How does a protein grip a surface where charged side chains crowd around a few greasy ones? That is the problem posed by this mostly helical site on a bacterial 4-oxalocrotonate tautomerase domain-containing protein. Its aspartates, glutamates and arginines are comfortable in water, and a binder that covers them has to make up for the water it displaces. The structures and binding effects described here are all computed predictions, not laboratory measurements.

The target sequence is: MPIVDIELVAGDPEEGRGQLQALVDELGDLFGSEPGGTWVKLRATDPAGYAENQVVAGEYRPTFVNVQRLRLPHRDERRREMAAVAEIVARTLNRRRENVHVLYAPPAEGRIGFGGELA

The binder is a nanobody, which starts as: QVQLQESGGGLVQAGGSLRLSCAASGRGVVINVSGWFRQAPGKEREFVAAINWVSGKTKYVDSVKGRFTISRDNSKNTVYLEMNSLKPEDTAVYYCGATSTASVDVIRPEQYDYWGQGTQVTVSS

Predicted starting complex, target first:
Amino acid sequence: MPIVDIELVAGDPEEGRGQLQALVDELGDLFGSEPGGTWVKLRATDPAGYAENQVVAGEYRPTFVNVQRLRLPHRDERRREMAAVAEIVARTLNRRRENVHVLYAPPAEGRIGFGGELA
Amino acid sequence: QVQLQESGGGLVQAGGSLRLSCAASGRGVVINVSGWFRQAPGKEREFVAAINWVSGKTKYVDSVKGRFTISRDNSKNTVYLEMNSLKPEDTAVYYCGATSTASVDVIRPEQYDYWGQGTQVTVSS
Repeated sequence: MPIVDIELVAGDPEEGRGQLQALVDELGDLFGSEPGGTWVKLRATDPAGYAENQVVAGEYRPTFVNVQRLRLPHRDERRREMAAVAEIVARTLNRRRENVHVLYAPPAEGRIGFGGELA
Repeated sequence: QVQLQESGGGLVQAGGSLRLSCAASGRGVVINVSGWFRQAPGKEREFVAAINWVSGKTKYVDSVKGRFTISRDNSKNTVYLEMNSLKPEDTAVYYCGATSTASVDVIRPEQYDYWGQGTQVTVSS
């Protein structure tokens, strides 16, 4: 069951919230989830608290996406999924795809509990 | 900037089998769902099957369930339609379509952004 944490560098702390349901629904379709099987958490990071090494403060609007799955897909499938996640997030949140960065967390099998029950 | 090339069509007797392929090429565009449609002379293009490239989830029109199988090979960037127990009413030009939409509930042709040129399947009695 994927848990997707999305961090937007954005001056408006509510940016993206109007699109949140559409975003999680499309990610759910991508992952092939049953209803309630994909979870998205969205938060904004104030640009004043964001920096990149050797870049003067500018117009960059990065989006960081952390994908937590029980088991990771094999490399070919993972590559396609990562690209699709980046495209969906970019399109839905009106961000440039090259500024959407996707990281897979280590597989959660044996390390995650749902409602106190180990999965 | 996606090109789709169908292959594998032909003439086959009723009850026979045929496997269609749709090779995708191009870059800069993420394709999430590919589908097969078919069009008989004088009829509208109708949905046959769709598959999600990531999850492998599928959808079929009722008339082909149990007889047709859609599959994908991520390493070859190719979608297949394995057609078994073919009937004369399966005779049509089969088209491969692709879309960035992730839902397999894309059963209408206008929901697809890219199309191949089609391959003829003829099922004789």

Residues are numbered sequentially along each chain, with no antibody numbering scheme. All three binding loops (CDR1, CDR2 and CDR3) meet the target, as does part of the framework. Each mutant is made from the best design so far, the working design, and compared with it.

What happens with Ser103Tyr, in the binder's CDR3? It is expected to hurt badly. The serine rests against the target's Asp29, whereas the mutant has no reliable predicted binding arrangement. A bulky aromatic ring may be hard to fit against this acidic stretch of helix, and the serine stays.

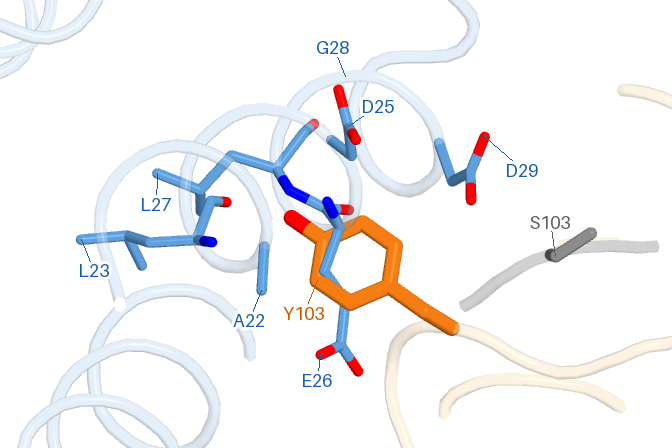
Ser103Tyr is laid onto the earlier design's pose near target Asp25, Glu26 and Asp29, with the old side chain gray, the new one orange and the target's residues blue. The close-ups each come from a single predicted structure, whose polar contacts are dashed; the text follows the consensus of the predictions, so the two can differ.

How does Asn52Val, in CDR2, fare? This mutation is also expected to hurt a great deal. The asparagine makes a hydrogen bond to the backbone of target Asp29, which valine's side chain cannot do. That loss plausibly explains why the mutant cannot be placed on the target with confidence.

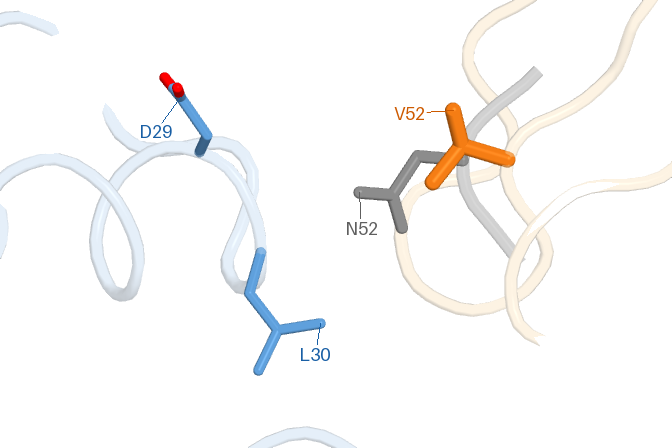
Asn52Val is shown beside target Asp29 and Leu30.

What about Ser55Gly, further along the same loop? Glycine here is expected to hurt severely. Ser55 lies against the target's Phe31, and without it no convincing complex emerges. Glycine removes the side chain and frees the backbone, so either lost contact or a looser loop could be responsible.

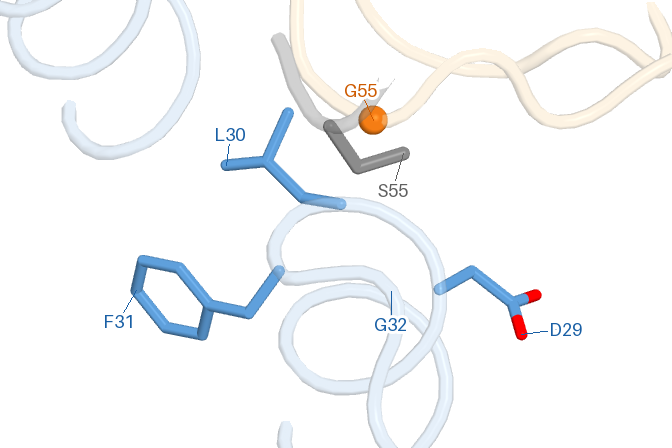
Ser55Gly appears with the target stretch from Asp29 to Gly32.

What comes of combining Ile31Phe and Asn32Ser in CDR1 with Ser103Tyr? Together they are expected to hurt greatly. In the working design, the backbone of Ile31 hydrogen-bonds to target Arg80, Asn32 grazes target Leu30 and Ala84, and Ser103 meets target Asp29. The mutant's placement is too uncertain to follow these contacts. Since the tyrosine is damaging alone, this says little about the CDR1 mutations.

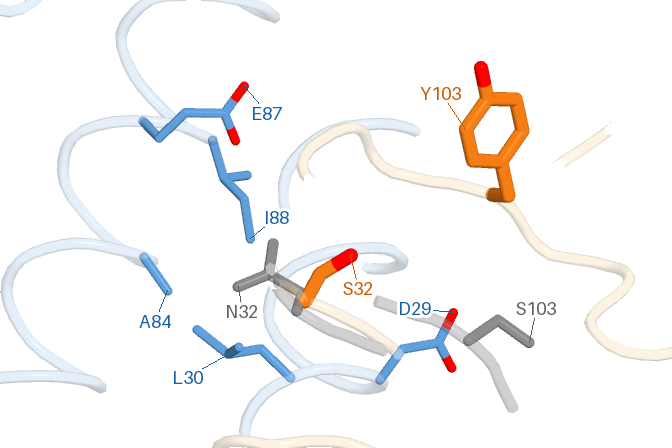
Ser103Tyr and Asn32Ser are overlaid on the earlier design's pose, with target Asp29, Leu30, Ala84 and Ile88.

Does Asn52Ile suit CDR2? It is expected to hurt by a wide margin. Isoleucine is close to asparagine in size, but has no amide to offer the backbone of target Asp29, and no dependable binding mode is found. Taken with valine, it suggests that the hydrogen bond is what matters at this position.

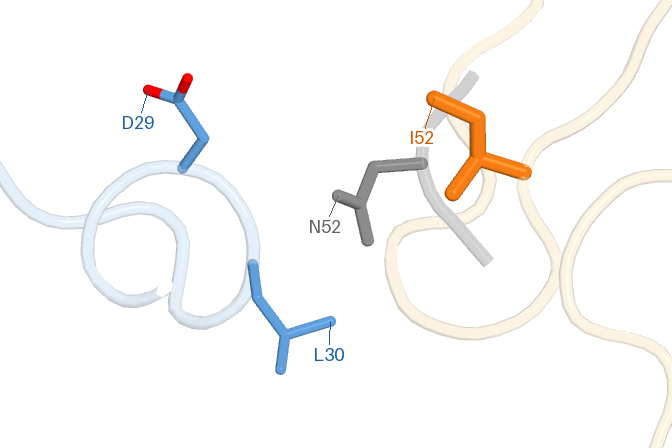
Asn52Ile is drawn next to target Asp29 and Leu30.

What does Asn32Leu do in CDR1? It is expected to hurt, so the starting sequence remains the working design. Where asparagine only brushes target Leu30 and Ala84, leucine settles against target Ala84 and Ile88. Elsewhere, binder Lys57 gains contact with target Gly32, while binder Ser103 stops resting on target Asp29. The new hydrophobic contact looks reasonable, and these changes do not clearly explain the result.

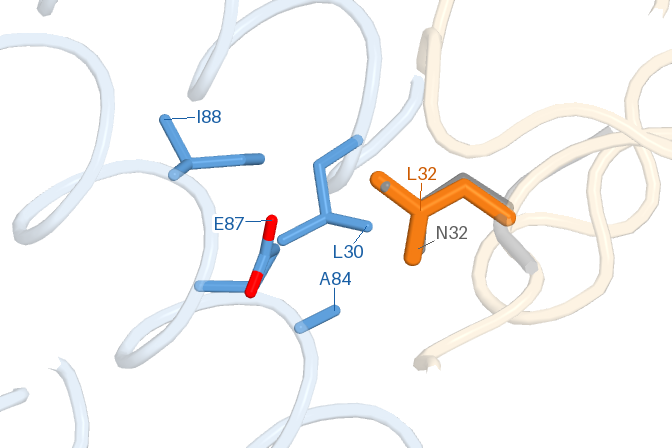
Asn32Leu is shown among target Leu30, Ala84, Glu87 and Ile88.

And Asn32Ala, at the same position? Alanine is expected to help, and this mutant becomes the working design. Ala32 itself only skims target Leu30, and the gains appear in CDR2. There, Asn52 adds a hydrogen bond to the backbone of target Leu30, while Lys57 lies against target Gly32 and hydrogen-bonds to its backbone. In exchange, binder Val54, Ser55 and Ser103 lose their packing against target Arg80, Phe31 and Asp29, respectively. Removing a polar amide from beside a hydrophobic patch may let the nanobody seat itself a little differently.

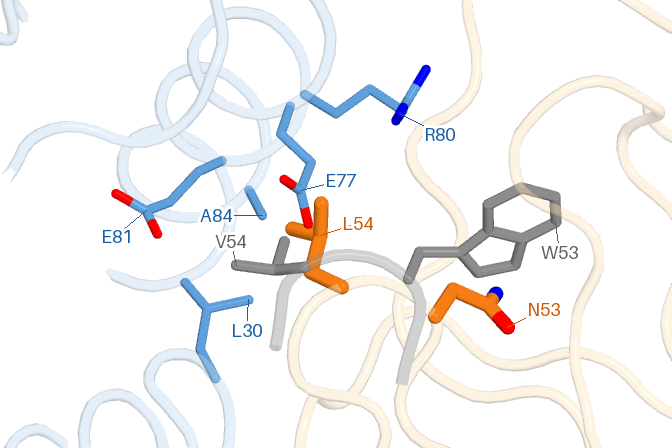

Val54Leu and Trp53Asn are shown with target Leu30, Arg80 and Glu81.Two other mutants come before Asn32Ala and are compared with the starting sequence. How does the first, with Trp53Asn and Val54Leu in CDR2 and Ser100His in CDR3, turn out? The trio is expected to hurt heavily. Trp53 leans on target Arg80, Val54 nestles among target Leu30, Arg80 and Glu81, and Ser100 has no consistent partner. The mutant yields no trustworthy complex. Disturbed CDR2 packing is a plausible cause, though no single mutation can be blamed.

And the second, Ser103Asp? It is expected to hurt sharply, and it too is left behind. The serine's neighbor is target Asp29, so like charges may repel, and the mutant has no well-defined placement. Only Asn32Ala is carried forward.

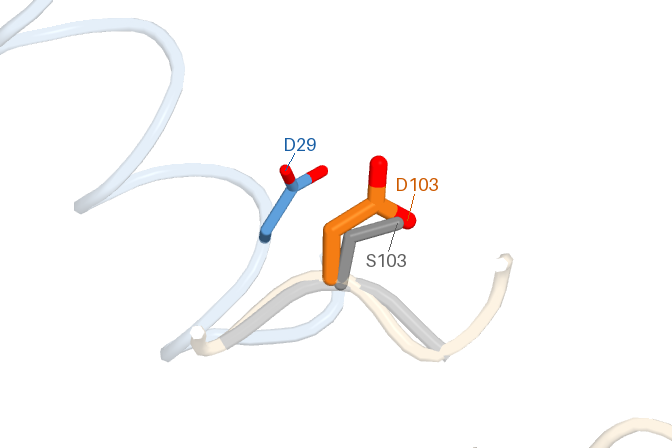
Ser103Asp is laid onto the earlier design's pose beside target Asp29.



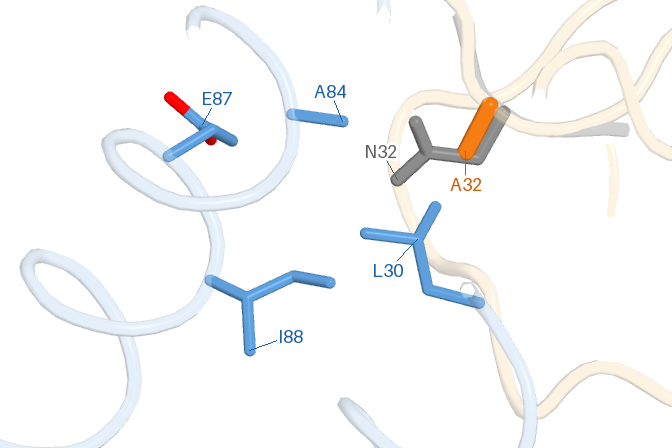
Asn32Ala is shown with target Leu30, Ala84, Glu87 and Ile88.

With Ala32 in place, what follows from Asn52Val plus the CDR3 mutations Thr101Ile and Ser103Arg? The set is expected to hurt badly. In the working design, Asn52 bonds to the backbone of target Asp29 and Leu30, and Thr101 lightly touches target Glu26 and Arg91. Ser103 now sits against target Glu26 and hydrogen-bonds to target Asp29. The mutant cannot be positioned reliably. Asn52Val, already harmful alone, could be masking whatever the other two do.

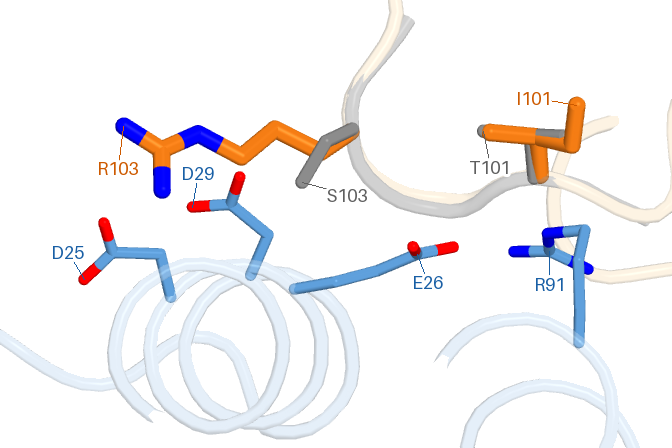
Ser103Arg and Thr101Ile are overlaid on the earlier design's pose near target Asp25, Glu26, Asp29 and Arg91.

What difference does Ala32Ser make? The added hydroxyl is expected to hurt. Serine grazes target Ala84 as well as Leu30, and binder Val54 regains its contact with target Arg80. A polar group may be a poor match for these nonpolar neighbors, so alanine stays.

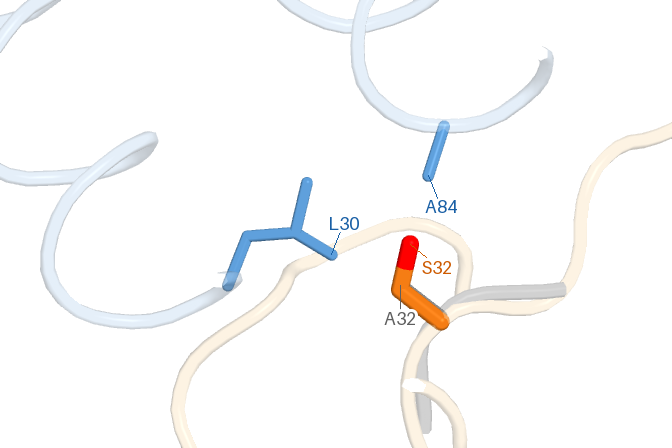
Ala32Ser appears beside target Leu30 and Ala84.

How about Val30Ser, nearby in CDR1? This swap is expected to hurt. Valine lies across target Ala83, Ala84 and Glu87. Serine still touches Ala83 and Glu87, but trades the packing at Ala84 for a hydrogen bond to that residue's backbone. The bond apparently does not repay the loss of valine's hydrocarbon surface.

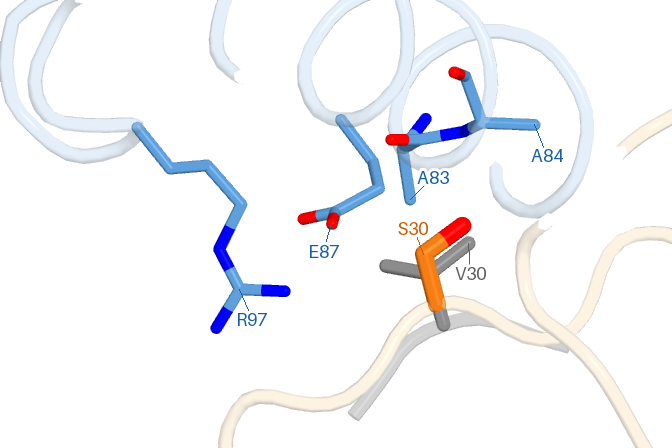
Val30Ser is drawn with target Ala83, Ala84, Glu87 and Arg97.

Where does Val30Thr land? It is expected to hurt a great deal, and valine is kept. Threonine preserves the contacts with target Ala83, Ala84 and Glu87 and adds a hydrogen bond to target Arg97. Elsewhere, binder Val54 regains target Arg80, but Asn52 loses its bond to the backbone of target Leu30, and framework Asn74 parts from target Glu77. Both hydroxyl replacements point to a preference for a nonpolar residue, although the contacts do not explain why this penalty is so large.

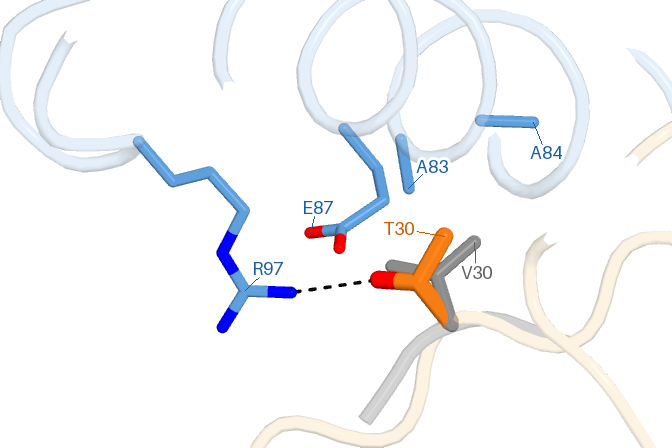
Val30Thr is shown against target Ala83, Ala84, Glu87 and Arg97.

What does Ser103Arg do by itself? It is expected to help, and it joins the working design. Serine touches target Glu26 and hydrogen-bonds to Asp29, whereas arginine stretches along target Asp25, Glu26 and Asp29 and forms a salt bridge with Asp29. A long, flexible, positive side chain seems well matched to this acidic patch. Binder Val54 also recovers its contact with target Arg80, while Asn74 loses target Glu77. Arginine's earlier appearance in a poor triple mutant shows how a combination can hide a useful mutation.

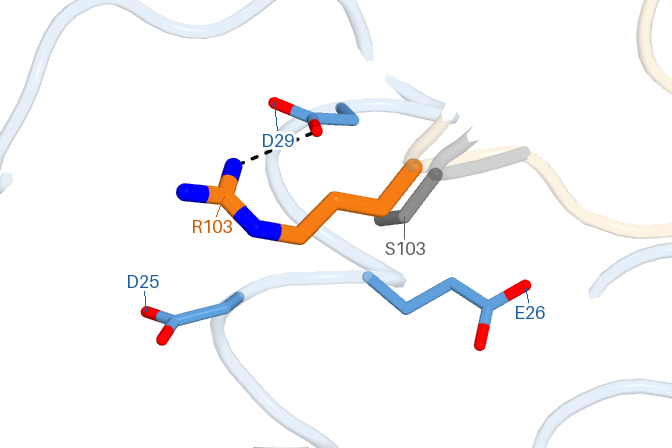
Ser103Arg appears alongside target Asp25, Glu26 and Asp29.

From here, what is the effect of Arg103Tyr? Tyrosine is expected to hurt severely, so arginine remains. The mutation removes the charge that pairs with target Asp29, and no credible bound arrangement results. Tyrosine fares poorly against both serine and arginine, which suggests trouble with the ring as well as the missing charge.

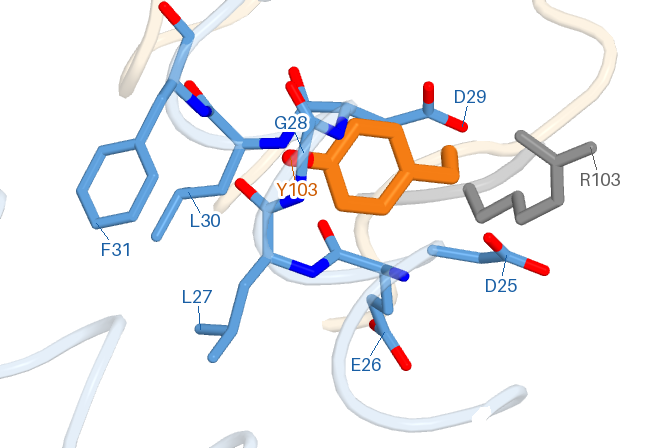
Arg103Tyr is laid onto the earlier design's pose along target Asp25 to Phe31.

What happens when Ile31Leu and Ala32Ile in CDR1 come with Ile107Phe in CDR3? The combination is expected to help, and all three are carried forward. Leu31 keeps the hydrogen bond to target Arg80, which uses the binder's backbone. Ile32 fits against target Leu30, Ala84 and Ile88, where alanine hardly reaches Leu30. Neither residue at binder position 107 has a lasting target contact. Fuller coverage of the hydrophobic patch is a tempting explanation, especially as the earlier Leu32 packs against only Ala84 and Ile88, but no mutant isolates Ile32.

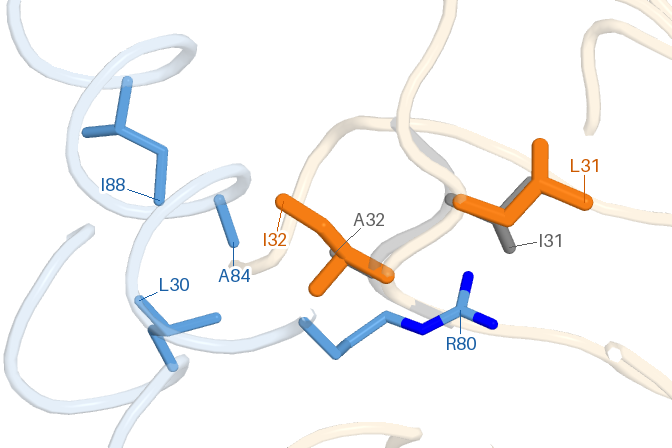
Ala32Ile and Ile31Leu are shown with target Leu30, Arg80, Ala84 and Ile88.

This last mutant is the best design overall, and it is predicted to be far better than the start. It differs from the starting nanobody by Ile31Leu, Asn32Ile, Ser103Arg and Ile107Phe.

Its sequence is: QVQLQESGGGLVQAGGSLRLSCAASGRGVVLIVSGWFRQAPGKEREFVAAINWVSGKTKYVDSVKGRFTISRDNSKNTVYLEMNSLKPEDTAVYYCGATSTARVDVFRPEQYDYWGQGTQVTVSS

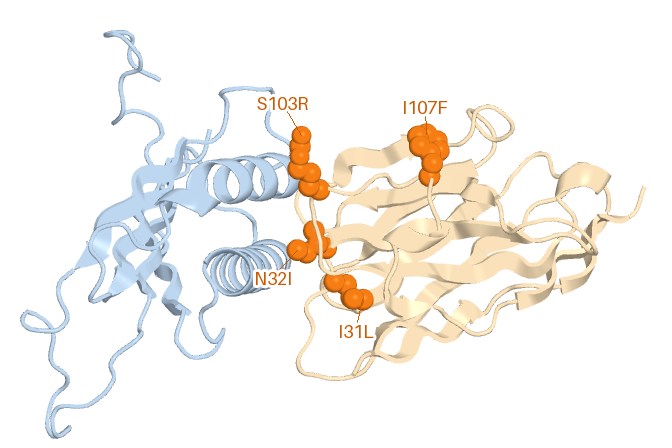
The whole final complex is shown with the target pale blue, the binder pale orange and the side chains that differ from the start as orange spheres.

So what does this target want from a binder? The predictions favor nonpolar side chains over its hydrophobic patch. Binder Val30 covers target Ala83, Ala84 and Glu87, Ile32 meets target Leu30, Ala84 and Ile88, and Val54 contacts target Leu30, Arg80 and Glu81. Shape seems to count along with greasiness at position 32, where alanine is favored alone and isoleucine in combination, but leucine is not.

Around that patch, the predictions favor specific polar partners, above all an asparagine at binder position 52 for the backbone of target Asp29 and an arginine at 103 for its carboxylate. In the final model, target Arg80 is held by binder Trp53, the backbone of Leu31, and framework Asn74 and Asn77. Binder Lys57 bonds to the backbone of target Gly32 and pairs with target Glu34, while the backbones of binder Gly28, Ser100 and Ala102 bond to target Arg97, Arg91 and Glu26, respectively. These supporting contacts are not tested one by one. On the binder, the predictions argue against serine or threonine at 30, small polar residues at 32, valine or isoleucine at 52, glycine at 55, and tyrosine or aspartate at 103.